User: The target is a DUF3750 domain-containing protein from Candidatus Nomurabacteria: MLFIVKNVIKKRFINKMENNYQNLIDLNKYQVFLFKSRVTFPFIFAIHPWFVLNKKGELSRWEVIHIKGYKAEEKWGHLYKNLFPLFQGLGFFIFSKKPTFKIKLIGSVEGDLASKMISFIENSPENYKHKYIYHFRGPNSNTFATWIINNFPDSGMKLPWNAFGKNYE

The starting design is a 63-residue minibinder: MSIKEKAKFFSLPYLYKARKEVNELIEEFEKKKEKDGSGAKALRFLYRAKKNVEKAIEYKKSQ

This is the structural model for those sequences.
Amino acid sequence: MLFIVKNVIKKRFINKMENNYQNLIDLNKYQVFLFKSRVTFPFIFAIHPWFVLNKKGELSRWEVIHIKGYKAEEKWGHLYKNLFPLFQGLGFFIFSKKPTFKIKLIGSVEGDLASKMISFIENSPENYKHKYIYHFRGPNSNTFATWIINNFPDSGMKLPWNAFGKNYE
Amino acid sequence: MSIKEKAKFFSLPYLYKARKEVNELIEEFEKKKEKDGSGAKALRFLYRAKKNVEKAIEYKKSQ
Repeated sequence: MLFIVKNVIKKRFINKMENNYQNLIDLNKYQVFLFKSRVTFPFIFAIHPWFVLNKKGELSRWEVIHIKGYKAEEKWGHLYKNLFPLFQGLGFFIFSKKPTFKIKLIGSVEGDLASKMISFIENSPENYKHKYIYHFRGPNSNTFATWIINNFPDSGMKLPWNAFGKNYE
Repeated sequence: MSIKEKAKFFSLPYLYKARKEVNELIEEFEKKKEKDGSGAKALRFLYRAKKNVEKAIEYKKSQ
């Protein structure tokens, strides 16, 4: 009995720890999640946002990010689909696989609003105009996120004070 | 993580670039702040970042 109970508890904790945000995914729904993590040293006071899309089980991660040493795809610039795992934050330092910063869920939507946001984000390679320039005060990852949020005010999503570039014009 | 521990993960060339970037941003925010008041907060953190990068450089050079 003790071994069976220990194994069940261990399996549940491992699944929850490994799939904490995975438990938000409902394969029968349209969902959009906005996550953030801190930015790499020395700018650890700033944040980087990304979207996780669930299209009834078709999962993707969307973001604008500058990756030093990487040539941006000519058509996509600094815009990336599925560059990183869905629930992985940025690294504290650029050359290590670990540790990465803890992530935080900023907001989420589902249903019809999520479906419309997904379509909008999936068309961002054609429609987002700032994908080839990257600066701390904008255009950057927060500029991209604000562009999406401003087109969907009913999402209730809001970037924090330290999302530099969110107010770029 | 301490400045000494942070310095272990970065090369001197990386730290020199980081110092330059921090200094340029300090100049930018001093000339023009965000309308929402976040520029003053950013400056405080940028001066802290400047101090941290300079300490990392000093530690790295002493090895």

Where do they meet?

Reply: On target loops rich in aromatic side chains. The binder's first helix and the following loop lie against target Phe41 and Phe93. Its second and third helices cover target Pro42, Phe43, Phe45, Phe136, Trp161 and Phe164, while the loop joining them makes polar contacts with target Arg137 and Asn167. All structures and effects on binding here are computational predictions, not measurements.

User: Is F29E with K32E in the binder deleterious to binding?

Reply: Yes, it is predicted to be severely deleterious. Binder Phe29 rests against target Phe136, Arg137 and Phe164, and binder Lys32 has a backbone hydrogen bond with that arginine. The mutant cannot be placed reliably, so its contacts are unknown. Putting a charge among aromatic rings is plausibly costly, but either mutation could be responsible.

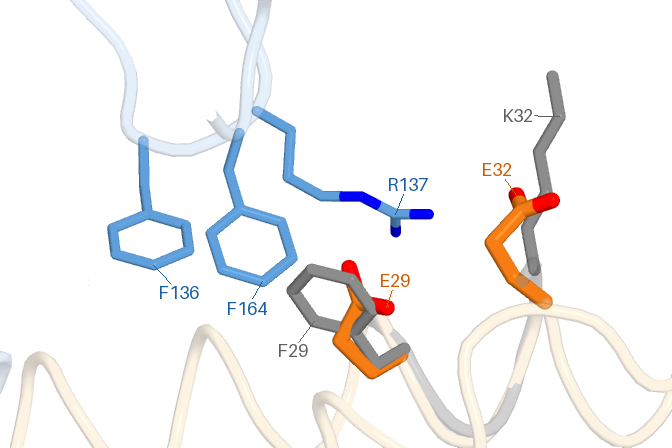
F29E and K32E overlaid on the parent's pose, with old side chains gray, new ones orange, and target Phe136, Arg137 and Phe164 blue. In every panel, a dashed line is a polar contact in that particular model; only those that persist from model to model count as bonds in the text.

User: Assume F45Y and A49M are introduced. Is binding predicted to drop?

Reply: Yes, it is predicted to drop sharply. The binder's Phe45 lies against the target's Phe45 and Trp161, and binder Ala49 touches target Pro42. No dependable arrangement emerges for the mutant. Both side chains grow, so this face of the third helix may become overcrowded.

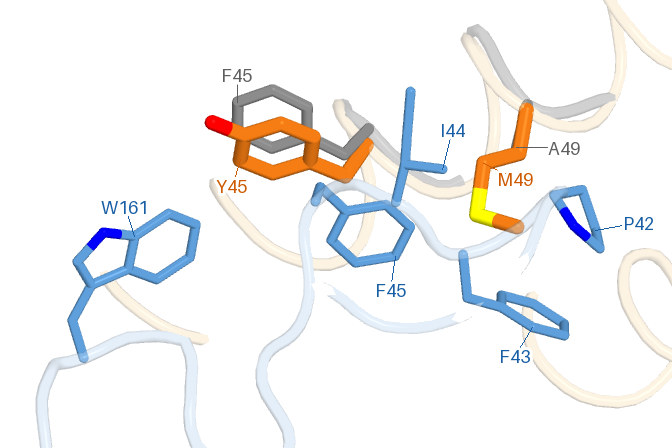
F45Y and A49M overlaid on the parent's pose, near target Pro42, Phe43, Phe45 and Trp161.

User: Is the mutant with F10Y and F45G a stronger or weaker binder than the parent sequence?

Reply: Stronger, by prediction, and it becomes the parent sequence. Binder Tyr10, in the loop after the first helix, keeps the old ring's contacts with target Phe41 and Phe93. Binder Gly45 gives up target Trp161 and only grazes target Phe45. These contacts do not explain the gain. Removing bulk might let the third helix settle better, but neither mutation is tested alone.

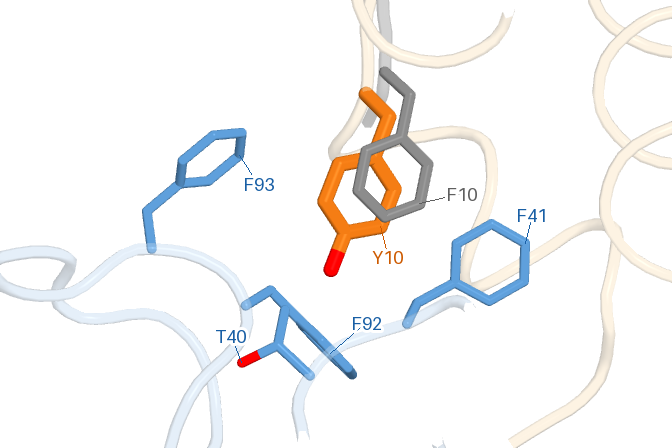
F10Y beside target Thr40, Phe41, Phe92 and Phe93.

User: True or false: K6Y would boost affinity for the target.

Reply: True, predicted affinity goes up, and K6Y joins the parent sequence. In the binder's first helix, Lys6 touches only target Phe41, whereas the tyrosine also reaches target Phe92. A broad ring probably suits these phenylalanines better than a flexible, charged chain does.

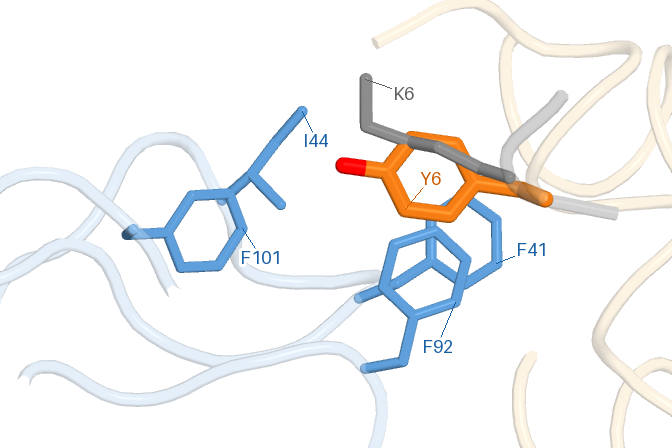
K6Y among target Phe41, Ile44, Phe92 and Phe101.

User: Which direction does affinity move with E21K and F29H?

Reply: Steeply downward in the prediction. On the binder's second helix, Glu21 leans on target Phe43, but the lysine finds no lasting partner. Binder His29 still meets target Phe136 and Arg137, with a smaller, more polar ring. Binder Glu28 and Glu34 also lose their salt bridges to that arginine, which may account for part of the fall.

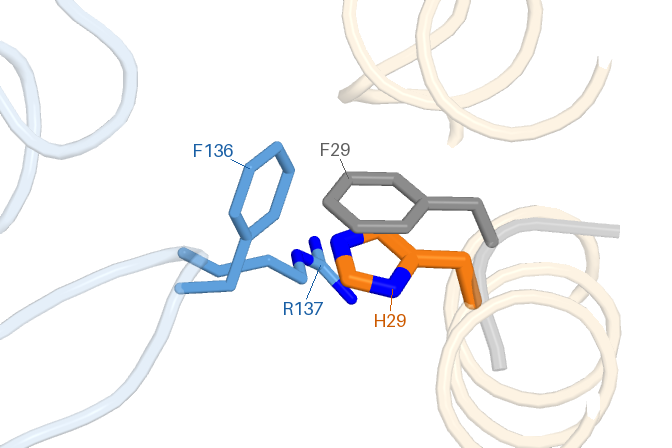
F29H next to target Phe136 and Arg137.

User: Suppose Y14I and K33Y are present. Does this become a poorer binder?

Reply: Yes, it is expected to be much poorer. Binder Tyr14, on the second helix, hydrogen-bonds to the backbone of target Phe41 and lies against target Phe93, while the binder's loop residue Lys33 just brushes target Arg137. The mutant's placement is uncertain. Isoleucine's side chain cannot make that hydrogen bond, a plausible cost, though K33Y may also contribute.

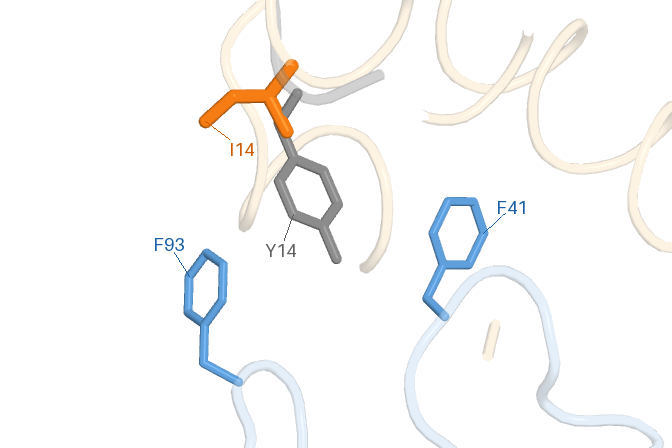
Y14I overlaid on the parent's pose, with target Phe41 and Phe93.

User: Is E28D deleterious to binding?

Reply: No, it is predicted to be neutral, and the parent sequence keeps Glu28. That second-helix glutamate lies along target Arg137 and forms a salt bridge with it. The shorter aspartate retains the bridge and trades the packing for a backbone hydrogen bond, suggesting that charge matters more than length here.

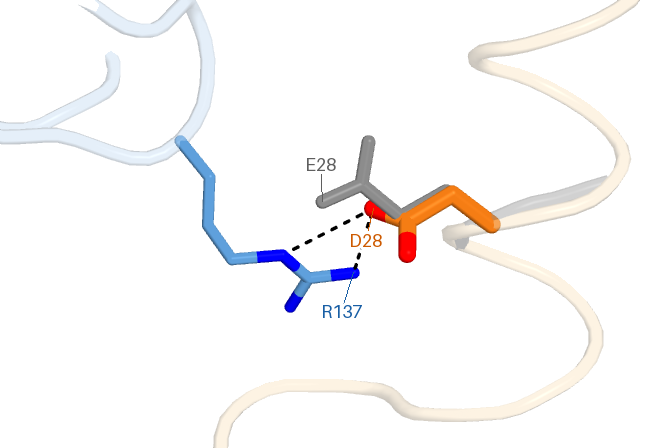
E28D beside target Arg137.

User: Assume E34R is introduced. Is binding predicted to drop?

Reply: Yes, it is predicted to drop. The binder's loop residue Glu34 forms a salt bridge with target Arg137, whereas its replacement makes no stable contact. The hydrogen bonds from binder Lys32 to target Arg137 and binder Asp36 to target Asn167 vanish too, so reversing the charge seems to loosen the loop.

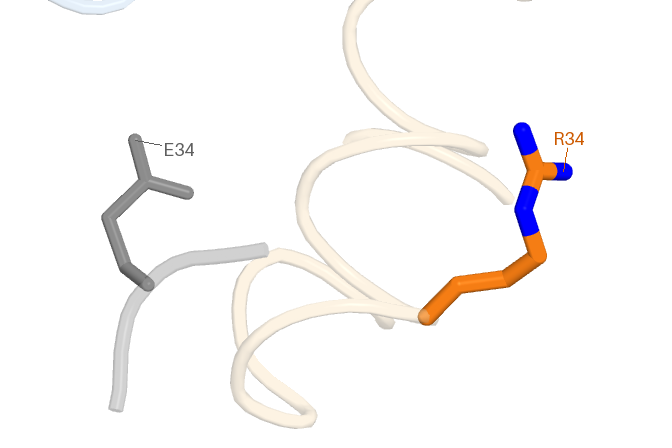
E34R with the parent overlaid on the new pose, and no target residue close enough to draw.

User: Is the mutant with E5R and Y10L stronger or weaker than the parent sequence?

Reply: Weaker, as modelled. Binder Arg5, on the first helix, reaches target Phe92, where the glutamate has no regular contact. Binder Leu10 keeps target Phe41 and Phe93 but loses the tyrosine's packing against target Phe92 and its hydrogen bond to that residue's backbone. Binder Phe9 also leaves that ring. These losses may outweigh the new contact.

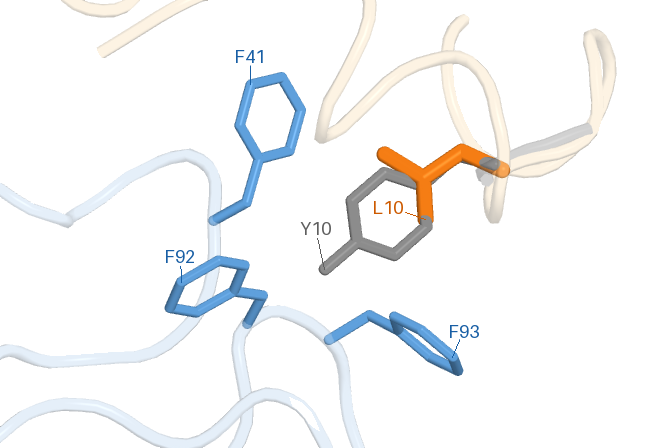
Y10L with target Phe41, Phe92 and Phe93.

User: True or false: A18V with L46F would boost affinity.

Reply: False; computed affinity goes far down. Binder Val18, on the second helix, touches target Pro42 as the alanine does. On the third, binder Phe46 adds target Phe136 and Phe164 to the leucine's partners, Phe43 and Phe45. However, the binder shifts, and its Phe9 and Tyr10 stop packing against target Phe92. Extra bulk in the middle may disturb the fit elsewhere.

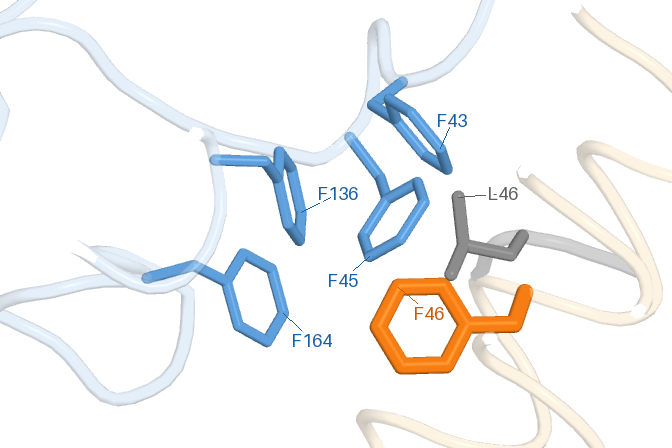
L46F among target Phe43, Phe45, Phe136 and Phe164.

User: Which way does affinity move with M1V and E21F?

Reply: Downward, by prediction. At the binder's tip, Val1 keeps the methionine's contact with target Phe92 and adds Phe93. Binder Phe21 meets target Phe43, as the glutamate does. Elsewhere, binder Tyr10 trades packing against target Phe92 for Ile94, and binder Ala18 leaves target Pro42. These mixed changes point to no clear cause.

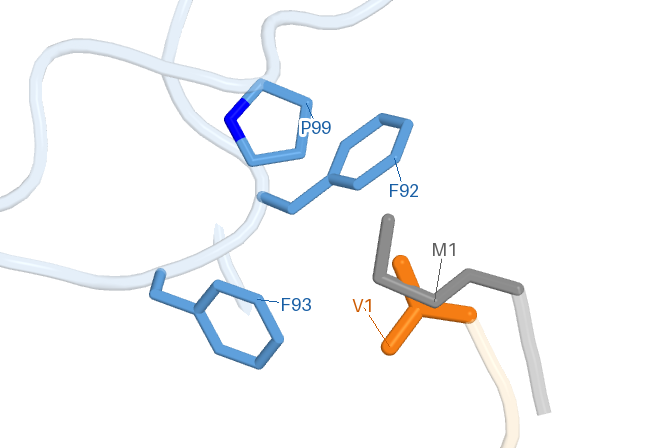
M1V near target Phe92, Phe93 and Pro99.

User: Suppose E34F is present. Does the binder become poorer?

Reply: Yes, it is predicted to be poorer. The ring lies against target Arg137 but cannot replace the glutamate's salt bridge, and binder Lys32 loses its backbone hydrogen bond to that arginine. Together with E34R, this suggests that the loop position needs a negative charge.

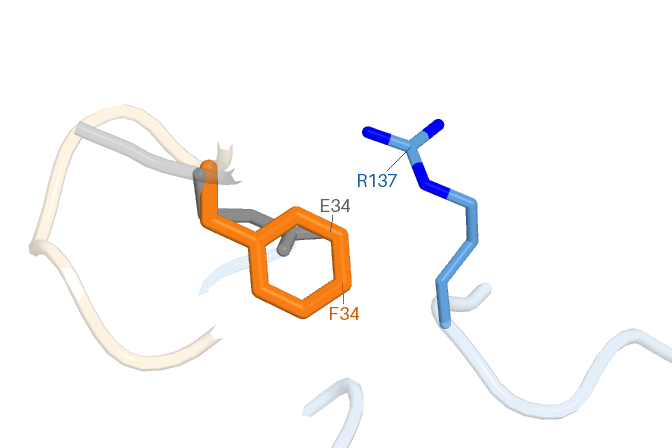
E34F beside target Arg137.

User: Is F9Y with E34R deleterious?

Reply: Yes, it is computed to be deleterious. Binder Tyr9, on the first helix, keeps target Phe92 and gains Pro99. Binder Arg34 again forfeits the salt bridge, and the loop's hydrogen bonds to target Arg137 and Asn167 disappear. E34R is unfavorable alone, so F9Y fails to rescue it but is not necessarily harmful.

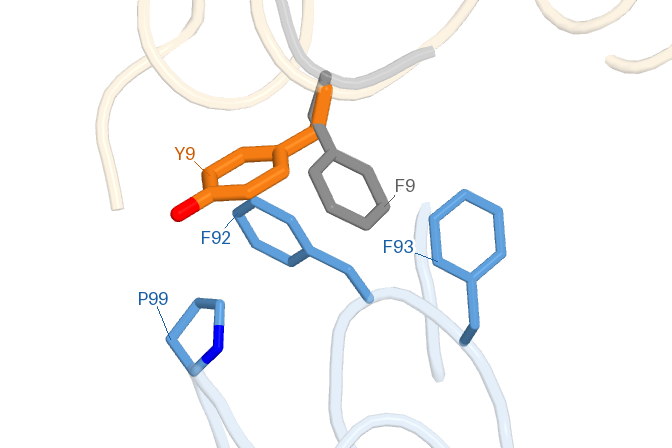
F9Y with target Phe92, Phe93 and Pro99.

User: Assume E21L and V53R are introduced. Is binding predicted to fall?

Reply: Yes, it is predicted to fall a long way. Binder Leu21 keeps target Phe43 and adds Phe136. On the third helix, binder Val53 sits against target Phe41 and Pro42; the arginine instead hydrogen-bonds to that proline's backbone and touches target Phe45. The binder moves, pulling its Val22 off target Pro42 and Phe43. A long, charged residue may fit this nonpolar spot badly, though its effect is not isolated.

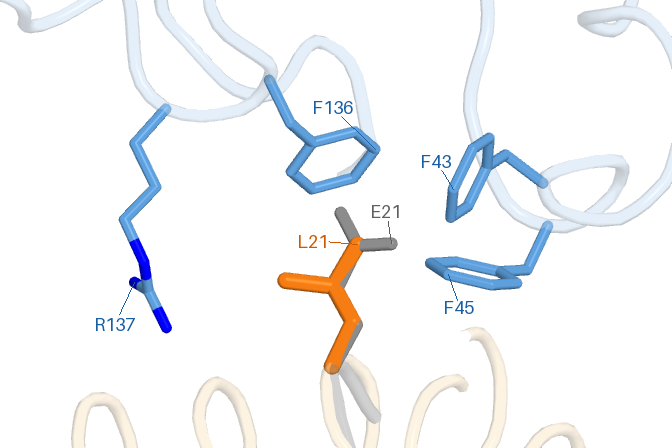
E21L with the parent overlaid on the new pose, near target Phe43, Phe45, Phe136 and Arg137.

User: Is the E28Y mutant stronger or weaker than the parent sequence?

Reply: Weaker, in the prediction. Tyrosine still rests on target Arg137, but without the salt bridge, and binder Lys32, Glu34 and Asp36 lose their polar links to the target. Since aspartate is tolerated, an acid here probably helps hold the neighboring loop's network together.

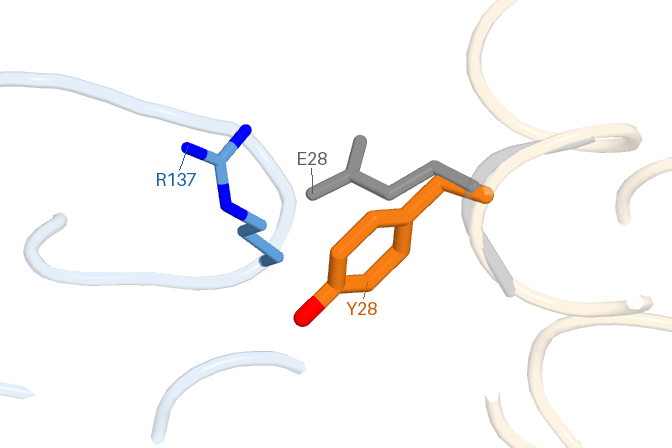
E28Y next to target Arg137.

User: True or false: E34L with K41R would raise affinity.

Reply: False; modelled affinity goes down. Binder Leu34 touches target Arg137 without a salt bridge, and binder Lys32 now sits near that like charge. On the third helix, binder Arg41 keeps target Trp161 but loses the lysine's contact with target Phe164. The result fits the other replacements of binder Glu34, although K41R may share the blame.

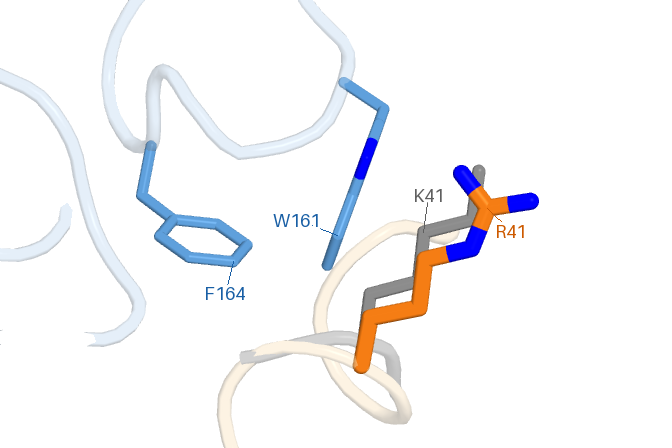
K41R beside target Trp161 and Phe164.

User: Which direction does affinity move with F9I?

Reply: Predicted affinity stays about level, so the parent sequence retains Phe9. Isoleucine preserves the contact with target Phe92 and adds Phe93, while binder Glu21 leaves target Phe43 and binder Lys17 nears the like-charged target Lys68. A nonpolar side chain without a ring appears sufficient here.

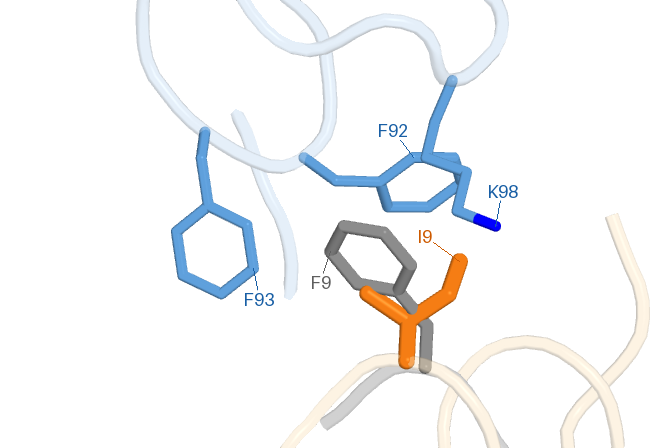
F9I near target Phe92, Phe93 and Lys98.

User: Suppose A42D is present. Is this a poorer binder?

Reply: Yes, a far poorer one is predicted. Binder Ala42, on the third helix, tucks against target Phe164. Aspartate instead hydrogen-bonds to target Asn167, and the binder shifts, separating its Tyr6, Ala18 and Glu21 from target Phe41, Pro42 and Phe43, respectively. The likely problem is fitting a larger, charged group against an aromatic ring.

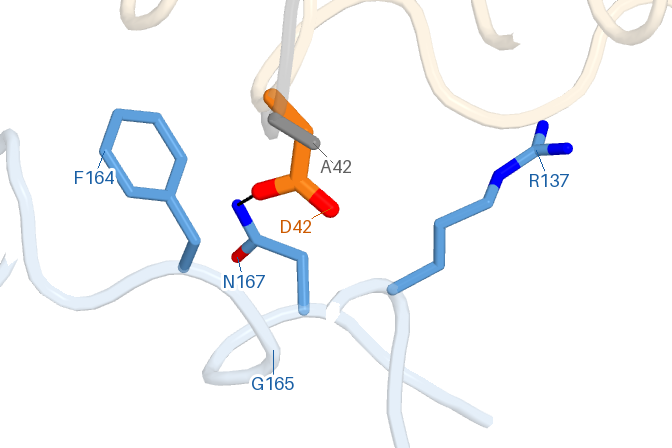
A42D with the parent overlaid on the new pose, near target Arg137, Phe164, Gly165 and Asn167.

User: Is L46M deleterious to binding?

Reply: Yes, it is expected to be deleterious. Binder Leu46 nestles against target Phe43 and Phe45, whereas methionine leaves both for target Phe136. Both side chains are nonpolar, so leucine's compact, branched shape probably matters.

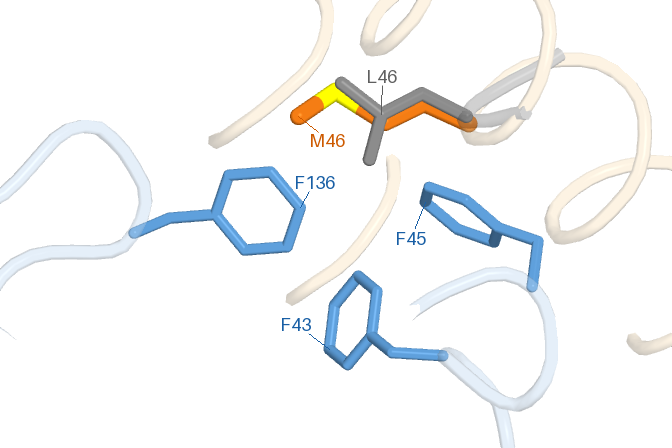
L46M among target Phe43, Phe45 and Phe136.

User: Which design comes out best overall?

Reply: The one carrying K6Y, F10Y and F45G, which is predicted to bind far better than the start and has a confidently modelled interface: MSIKEYAKFYSLPYLYKARKEVNELIEEFEKKKEKDGSGAKALRGLYRAKKNVEKAIEYKKSQ

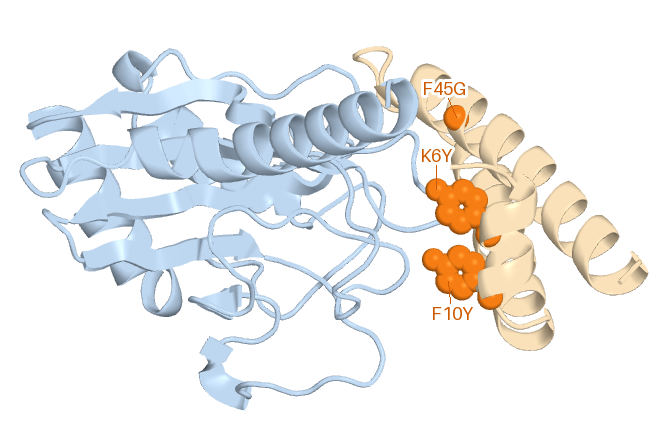
The final complex, with the target pale blue, the binder pale orange, and side chains that differ from the start as orange spheres.

User: What does this target want from a binder?

Reply: Against target Phe41, Phe92 and Phe93, the predictions favor tyrosines at binder positions 6, 10 and 14, the latter two also hydrogen-bonding to the target's backbone. Of these, only Tyr6 is tested alone. Binder position 9 accepts phenylalanine or isoleucine.

Over target Pro42, Phe43, Phe45 and Phe164, they favor compact nonpolar residues: binder Ala42 and Leu46 and, on evidence from paired mutations, Ala18, Ala49 and Val53. Binder position 45 needs no ring. Binder Leu15, Val22 and Leu25 add nonpolar contacts but are untested.

Around target Arg137, they favor an acid at binder position 28 and glutamate at 34, probably with binder Phe29 alongside. They disfavor removing those negative charges, placing a charge at binder position 42, or enlarging the central side chains, even when that brings new contacts.